Scientist: The target is an HxlR family DNA-binding transcriptional regulator from Amycolatopsis.

Target sequence: MTPQYRALLQILANKWSAPIIAELEKGPKRFGELRHNLLGVNPKVLVQTLRRLEEFGLVERKIYPTVPLHVEYSLTELGHRSTEPLRAVLAWAENYVDRCRPSTASSASLRVPAGRQPARPCPCRARTRAPS

Starting nanobody, numbered sequentially: QVQLVESGGGLVQPGGSLRLSCVASGFTEKDYYANWFRQAPGKEREFVAGVRSSDDYTYYADSVKGRFTVSRDDAKNTVYLQMNSLKPEDTGVYYCKRLSENSSSPLWGQGTQVTVSS

Backbone model:
């Protein structure tokens, strides 16, 4: 894996990258629209994340010479192509977390595995059970 | 069942026009995003144009801006792509895509061929 591919994967793993891409899949948006739609995002973090996505060619910033100045963010061609693989990874991750975290709310929709095992610790936890 | 069916493709000379239709059946979501994509042989599928249903905001790839127009007819559950001033590089299979908040994945049509021959 080249350093550039590693950097791309790191930005896509950022907390806000997937939500930003999902918002822009809905069409071009101004910064304020993104901030309002992405509850809890720090504006500084939003700017930094958008700049990184732009640097990697997933997002573009367009400045329209109007009065007042009109600035929009939108997905590039590469950004549009990234939506399906990103959605697939997130869907897999959600299923993984649900299987690893048996809370009353999250486990209500899952079938209990044969042998009724407690949810295995997620791979991101320090402990794992015997080989499965 | 939910389906998107594209129609209106064909063979046209450069400078000509076509209007594509995307009819949705069984799709009941009020708030959705309808986008058009195209794919030339041997190339990646690329974004063309789209519309947000809630406020009819339309958006376009730079390569088609000013030449293509997206519109909707809710009574017919149909989204249109009007393509004017067609160029050979507009040749490809055109797909419509819908995405709603209640869907875990977008819905795609099967495509309609557009050929612009010089």
């Amino acid at each position: 894996m080249t350093p550039q591919y590693r950097a791309l994967l790191q930005i896509l793993a950022n907390k806000w990258s997937a939500p930003i891409i999902a918002e822009l899949e809905k069409g071009p948006k101004r910064f304020g629209e993104l901030r309002h739609n992405l509850l809890g995002v720090n504006p500084k973090v939003l700017v930094q994340t958008l700049r990184r996505l732009e640097e990697f060619g997933l997002v573009e910033r367009k400045i329209y010479p109007t009065v007042p100045l009109h600035v929009e963010y939108s997905l590039t061609e590469l950004g549009h192509r990234s939506t399906e693989p990103l959605r697939a990874v997130l869907a897999w991750a959600e299923n993984y977390v649900d299987r690893c975290r048996p809370s009353t709310a999250s486990s209500a929709s899952l079938r209990v595995p044969a042998g009724r095992q407690p949810a295995r610790p997620c791979p991101c936890r320090a402990r794992t059970r015997a080989p499965s | 069942q939910v389906q998107l069916v594209e129609s209106g493709g064909g063979l046209v000379q450069p400078g000509g026009s076509l209007r594509l239709s995307c009819v949705a059946s069984g799709f009941t979501e009020k708030d959705y995003y309808a986008n058009w994509f195209r794919q030339a042989p041997g190339k990646e599928r690329e974004f063309v144009a789209g519309v947000r249903s809630s406020d009819d905001y339309t958006y376009y790839a730079d390569s088609v801006k000013g030449r293509f127009t997206v519109s909707r007819d809710d009574a017919k559950n149909t989204v249109y792509l009007q393509m004017n001033s067609l160029k050979p590089e507009d040749t490809g299979v055109y797909y419509c895509k819908r995405l709603s908040e209640n869907s875990s994945s977008p819905l795609w049509g099967q495509g309609t061929q557009v050929t612009v021959s010089s």

Colleague: All structures and binding effects here are inferred by computation, not measured.

Scientist: What does R52Q/Y59E/L99E do to the nanobody?

Colleague: It is predicted to impair binding. In the starting design, binder Y59 in CDR2 rests on the target's G27–P28 loop, and L99 in CDR3 lies against target E25. The candidate has no reliable placement. A glutamate beside E25 might be repelled, but the mutations cannot be judged separately.

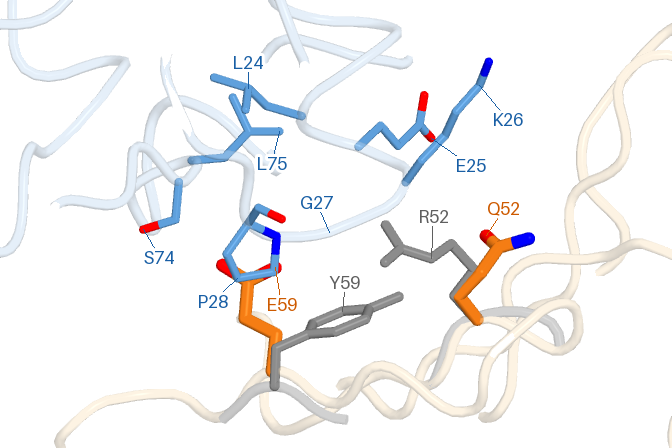
Y59E and R52Q near target E25 to P28, with old side chains in gray, new ones in orange and target residues in blue. Here and below, any dashes link polar atoms that lie close in one sampled model; the text goes by what most predictions agree on, which may be fewer bonds.

Scientist: How about N35E, in CDR1?

Colleague: That is computed to be unfavorable. Binder N35 only grazes target E25, yet with glutamate there the complex cannot be modelled with confidence. I infer that a longer, negative side chain sits poorly beside the target's carboxylate.

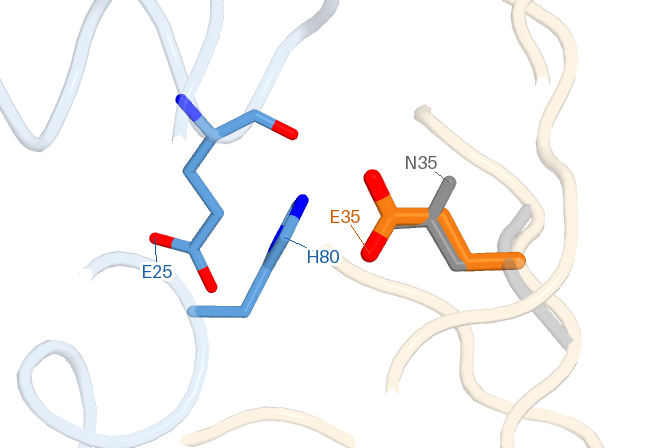
N35E with target E25 and H80.

Scientist: And Y57R/K97N/E101Y?

Colleague: Predicted binding is weaker. Binder Y57 lies against target P28 and hydrogen-bonds to target E72, binder K97 forms a salt bridge with target E25, and binder E101 skims target K26. No dependable pose emerges, perhaps because the ring and the salt bridge go together.

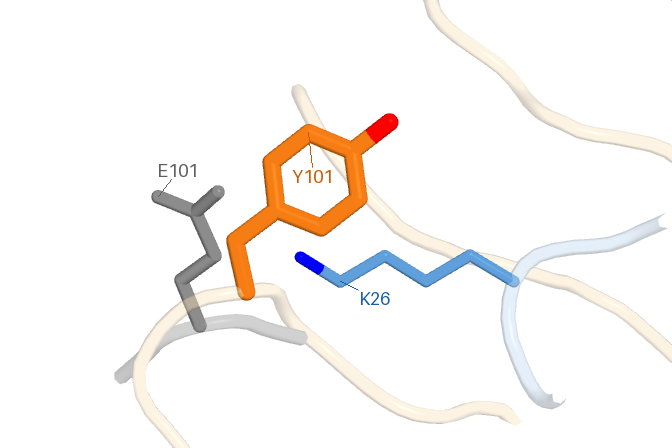
E101Y beside target K26.

Scientist: What happens with Y33H/R52L/Y59F?

Colleague: The candidate is inferior by the score, and its position on the target is uncertain. Binder Y33 leans on target K26 in the parent sequence, while binder R52 brushes target P28 and E33. Y59F keeps the ring over the loop, but a smaller ring at 33 or the lost charge at 52 could still be costly.

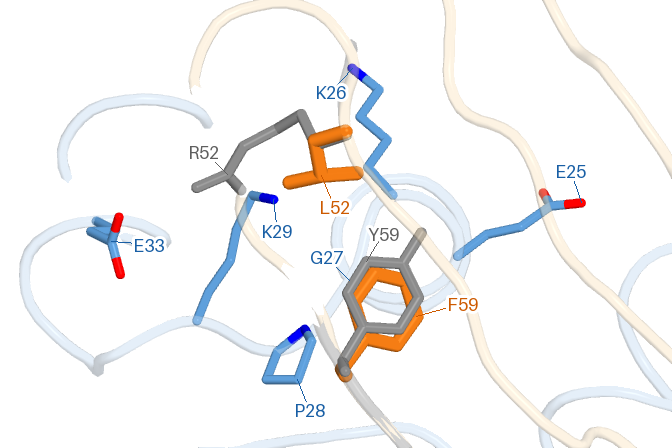
Y59F and R52L near target E25 to K29 and E33.

Scientist: What about R52F/Y57F/P106D?

Colleague: This combination is predicted to destabilize the complex. It removes the binder's charge at 52, the hydroxyl that bonds to target E72, and the CDR3 proline resting against target R87. Aspartate could in principle pair with that arginine, but no credible arrangement appears.

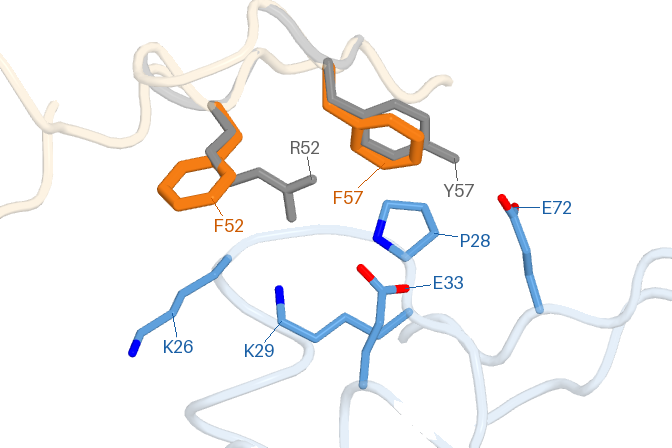
Y57F and R52F near target K26, P28, K29, E33 and E72.

Scientist: How does Y59K/K97A/P106W fare?

Colleague: It is computed to be unfavorable, with no settled pose. Alanine cannot keep binder K97's salt bridge to target E25, lysine lacks Y59's flat face for the target loop, and tryptophan is far bulkier than proline. Any of these might contribute. The starting design remains the parent sequence.

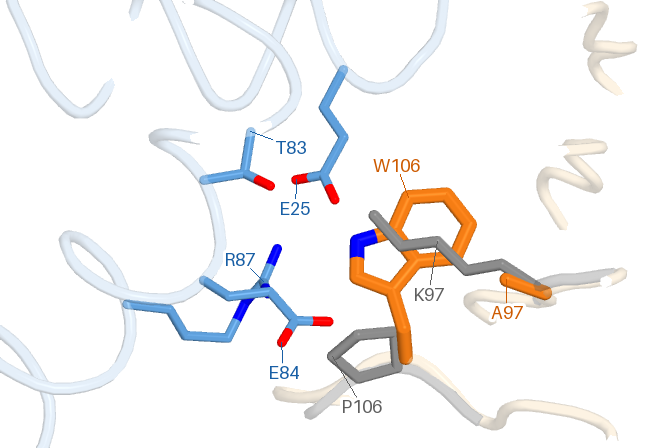
P106W and K97A with target E25, T83, E84 and R87.

Scientist: And Y57F by itself?

Colleague: Predicted binding is much stronger, and this becomes the parent sequence. The hydrogen bond to target E72 disappears, but the ring now nestles among target P28, Y64, H70 and E72. Elsewhere, binder Y33 and N35 gain hydrogen bonds to the backbone of target P28 and K26, respectively. Dropping the hydroxyl may let this version of the nanobody seat more closely. The earlier candidate containing Y57F was presumably hurt by its other mutations.

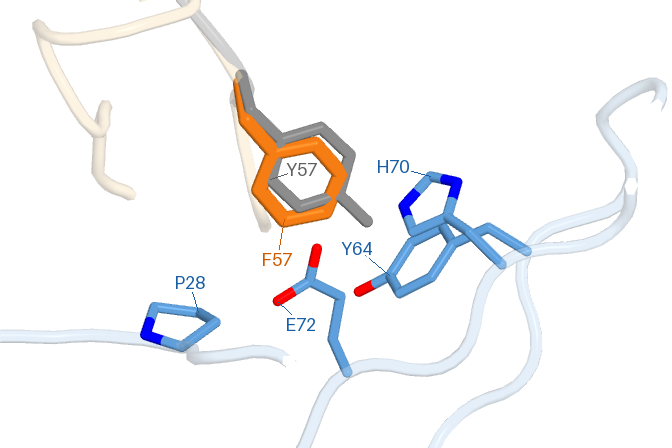
Y57F among target P28, Y64, H70 and E72.

Scientist: From there, what does F57Y/K97M/S103D give?

Colleague: It is far inferior by the score, and cannot be placed reliably. It reverses the helpful mutation and replaces binder K97 with methionine, which is similar in shape but cannot form a salt bridge with target E25. Binder S103 has only a glancing contact with target K26. How the loss divides among them is unclear.

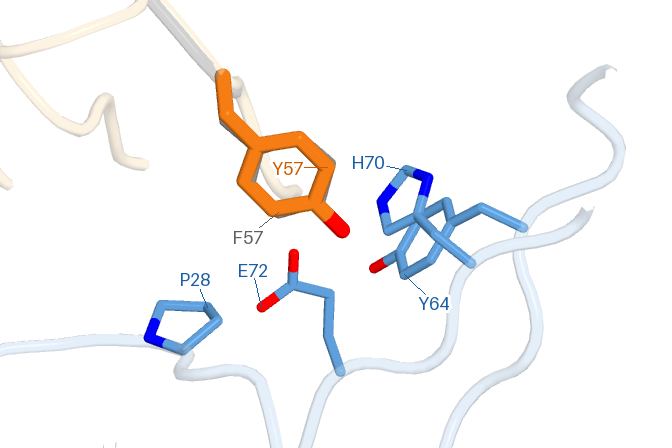
F57Y with target P28, Y64, H70 and E72.

Scientist: What about Y33W/L99G/N102D?

Colleague: These are predicted to stabilize the complex greatly, and all are carried forward. The pose shifts. Binder Y33 lay along target K26 to K29, with hydrogen bonds to P28 and K29, whereas W33 covers target E25 and K26. Binder G99 gives up leucine's contact with that same pair, and position 102 has no persistent contact before or after.

Binder N35 moves its hydrogen bond to the backbone of target E25, and binder R52 now bonds to that of K26. A like-charge encounter between binder R52 and target R30 vanishes, as does a salt bridge from binder E44 to target R81. Glycine may make room for the larger ring, though no candidate isolates either mutation.

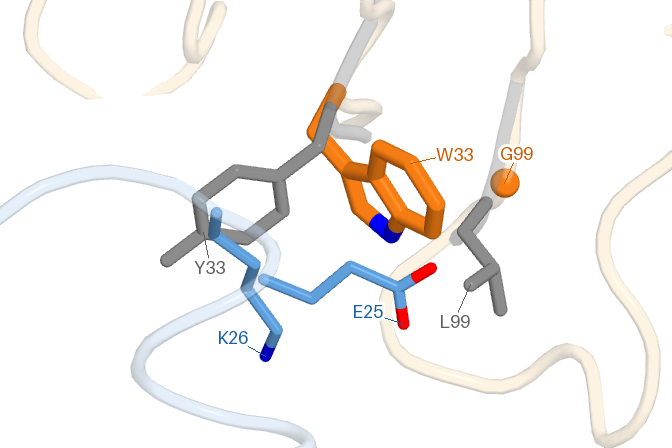
Y33W and L99G beside target E25 and K26.

Scientist: And K97D alone?

Colleague: Predicted binding is much weaker. In the parent sequence, binder K97 forms salt bridges with target E25 and E84 and hydrogen-bonds to T83, although target R87 is also near. With aspartate, no convincing complex forms. This acidic patch probably needs a positive partner, which fits the combinations carrying asparagine, alanine or methionine here.

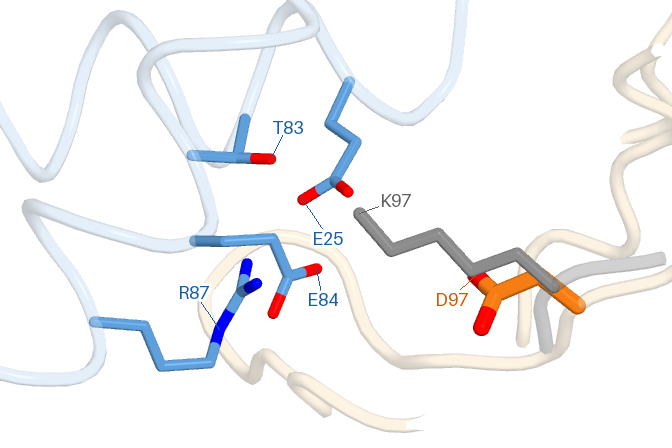
K97D with target E25, T83, E84 and R87.

Scientist: How does R52H/Y59N/P106Y compare?

Colleague: It is computed to be strongly unfavorable. Binder R52 and Y59 both hydrogen-bond to the backbone of target K26 and lie along the adjoining loop, while binder P106 meets target R87. The pose becomes uncertain. The shorter histidine and asparagine may not reach the loop, but the tyrosine could matter too.

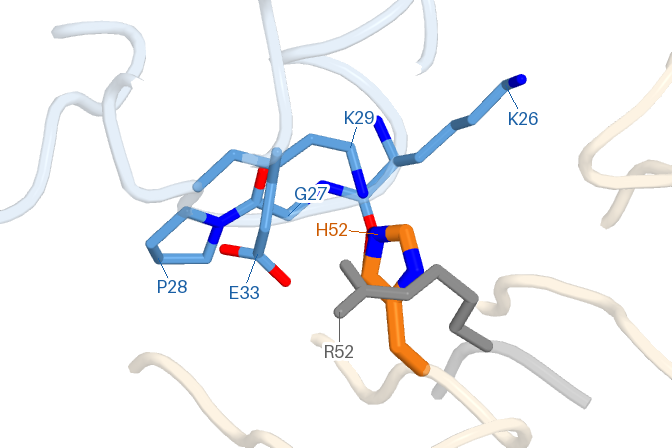
R52H near target K26 to K29 and E33.

Scientist: What does S53A/S54D/F57Y do?

Colleague: It is predicted to improve binding and becomes the parent sequence. Binder F57 has only a faint contact with target P28 in the shifted pose, whereas Y57 lies against P28 and E72 and hydrogen-bonds to E72. Binder R52 trades its hold on target K26 for contact with G27 and a salt bridge to target E33, and the backbone of binder R45 bonds to target R81.

Positions 53 and 54 make no lasting contact, though they might shape CDR2, so tyrosine cannot take sole credit. The preferred ring at 57 seems to depend on its surroundings.

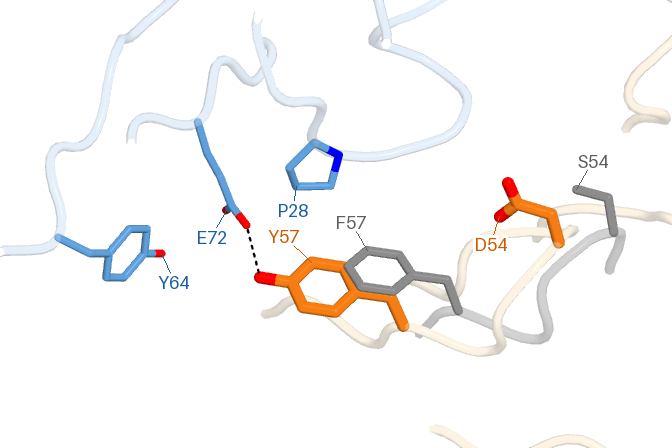
F57Y and S54D, with target P28, Y64 and E72.

Scientist: And S103T?

Colleague: Predicted binding is essentially unchanged, so the parent sequence stays. Binder S103 just brushes target K26, and threonine makes no persistent contact, suggesting that this touch contributes little.

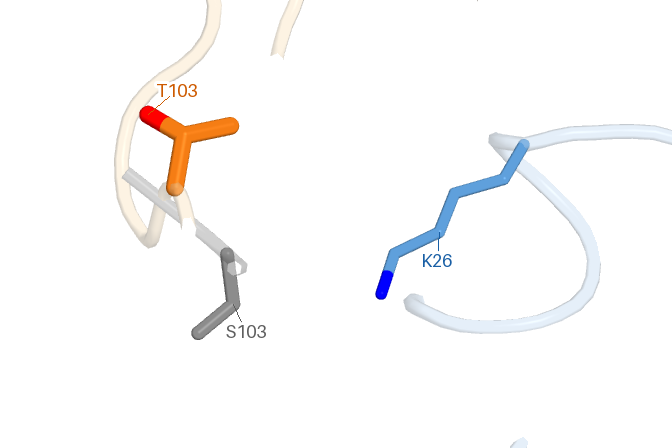
S103T near target K26.

Scientist: What about R52I?

Colleague: That is predicted to impair binding severely. Binder R52 lies against target G27, hydrogen-bonds to the backbone of P28 and pairs with target E33. Isoleucine can make neither polar interaction, and in a different pose it meets target I63 and L69. I infer that arginine's reach and charge help hold the nanobody at the loop.

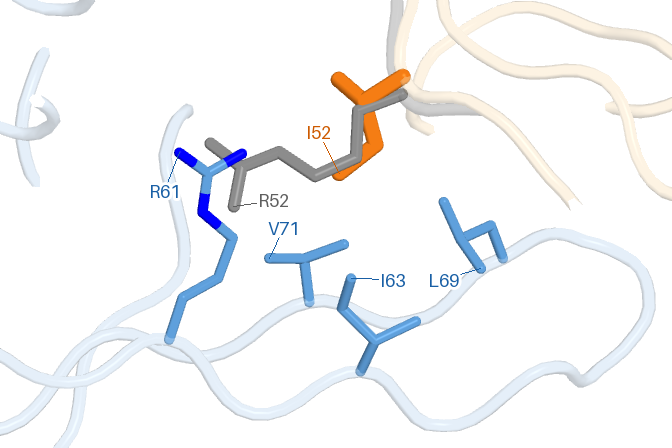
R52I with target R61, I63, L69 and V71.

Scientist: How does W33K/S105D/P106H do?

Colleague: The candidate is far inferior by the score and has no trustworthy placement. Binder W33 covers target E25 and K26, while binder P106 and, marginally, S105 touch target R87. Lysine loses the broad ring and could bring like charge near K26, although the CDR3 mutations may share the blame.

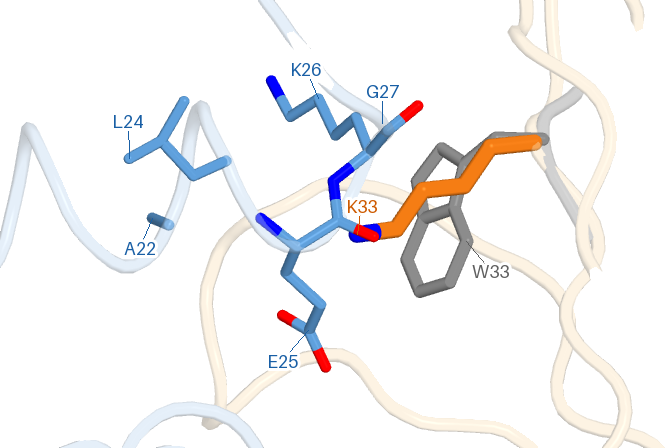
W33K near target A22 and L24 to G27.

Scientist: And Y57I/Y59V/S103R?

Colleague: They are predicted to destabilize the complex considerably, leaving its geometry unresolved. The binder's tyrosines lie over target G27, P28 and E72. Short, branched replacements probably cover less and cannot hydrogen-bond to E72, while arginine at 103 might repel target K26.

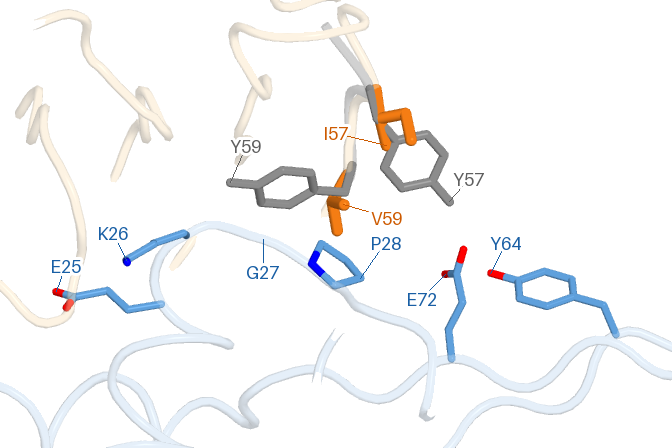
Y59V and Y57I near target E25 to P28, Y64 and E72.

Scientist: Which design is best overall?

Colleague: The one carrying Y33W/S53A/S54D/L99G/N102D, with position 57 back at tyrosine. Its predicted binding is much stronger than the starting design's, and its interface is modelled with confidence.

Final sequence: QVQLVESGGGLVQPGGSLRLSCVASGFTEKDYWANWFRQAPGKEREFVAGVRADDDYTYYADSVKGRFTVSRDDAKNTVYLQMNSLKPEDTGVYYCKRGSEDSSSPLWGQGTQVTVSS

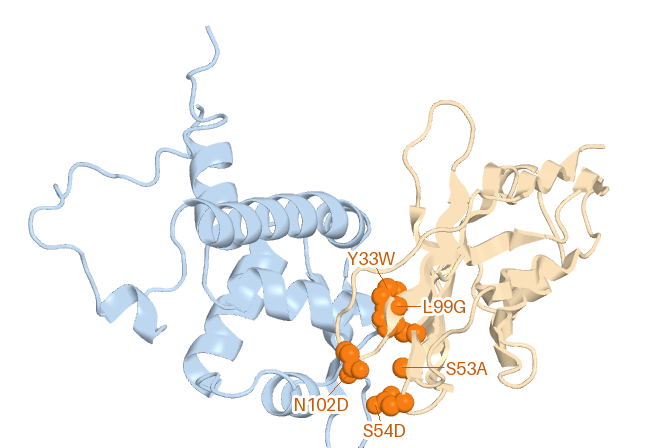
The final complex, with the target in pale blue, the binder in pale orange and side chains that differ from the start as orange spheres.

Scientist: So what does this target want from a binder?

Colleague: The predictions favor positive side chains facing its acidic residues: binder K97 for target E25 and E84, and binder R52 for target E33 and the P28 backbone. They favor neutral N35 at the backbone of target E25, and aromatic rings along the target's E25–P28 stretch, with tryptophan at binder 33, tyrosine at 59, and tyrosine or phenylalanine at 57 depending on context. The evidence for 33 and 59 comes only from combined mutations, as does that for glycine at 99 and proline at 106.

Binder E101 also pairs with target K26. In the framework, F37 and F47 meet target H80, E44 and R45 meet R81, and W108 bonds to E84, but no candidate varies these framework positions.

The clearest things to avoid, by these predictions, are glutamate at binder 35, aspartate at 97 and isoleucine at 52. More tentatively, they favor keeping a ring wherever one covers the target's loop.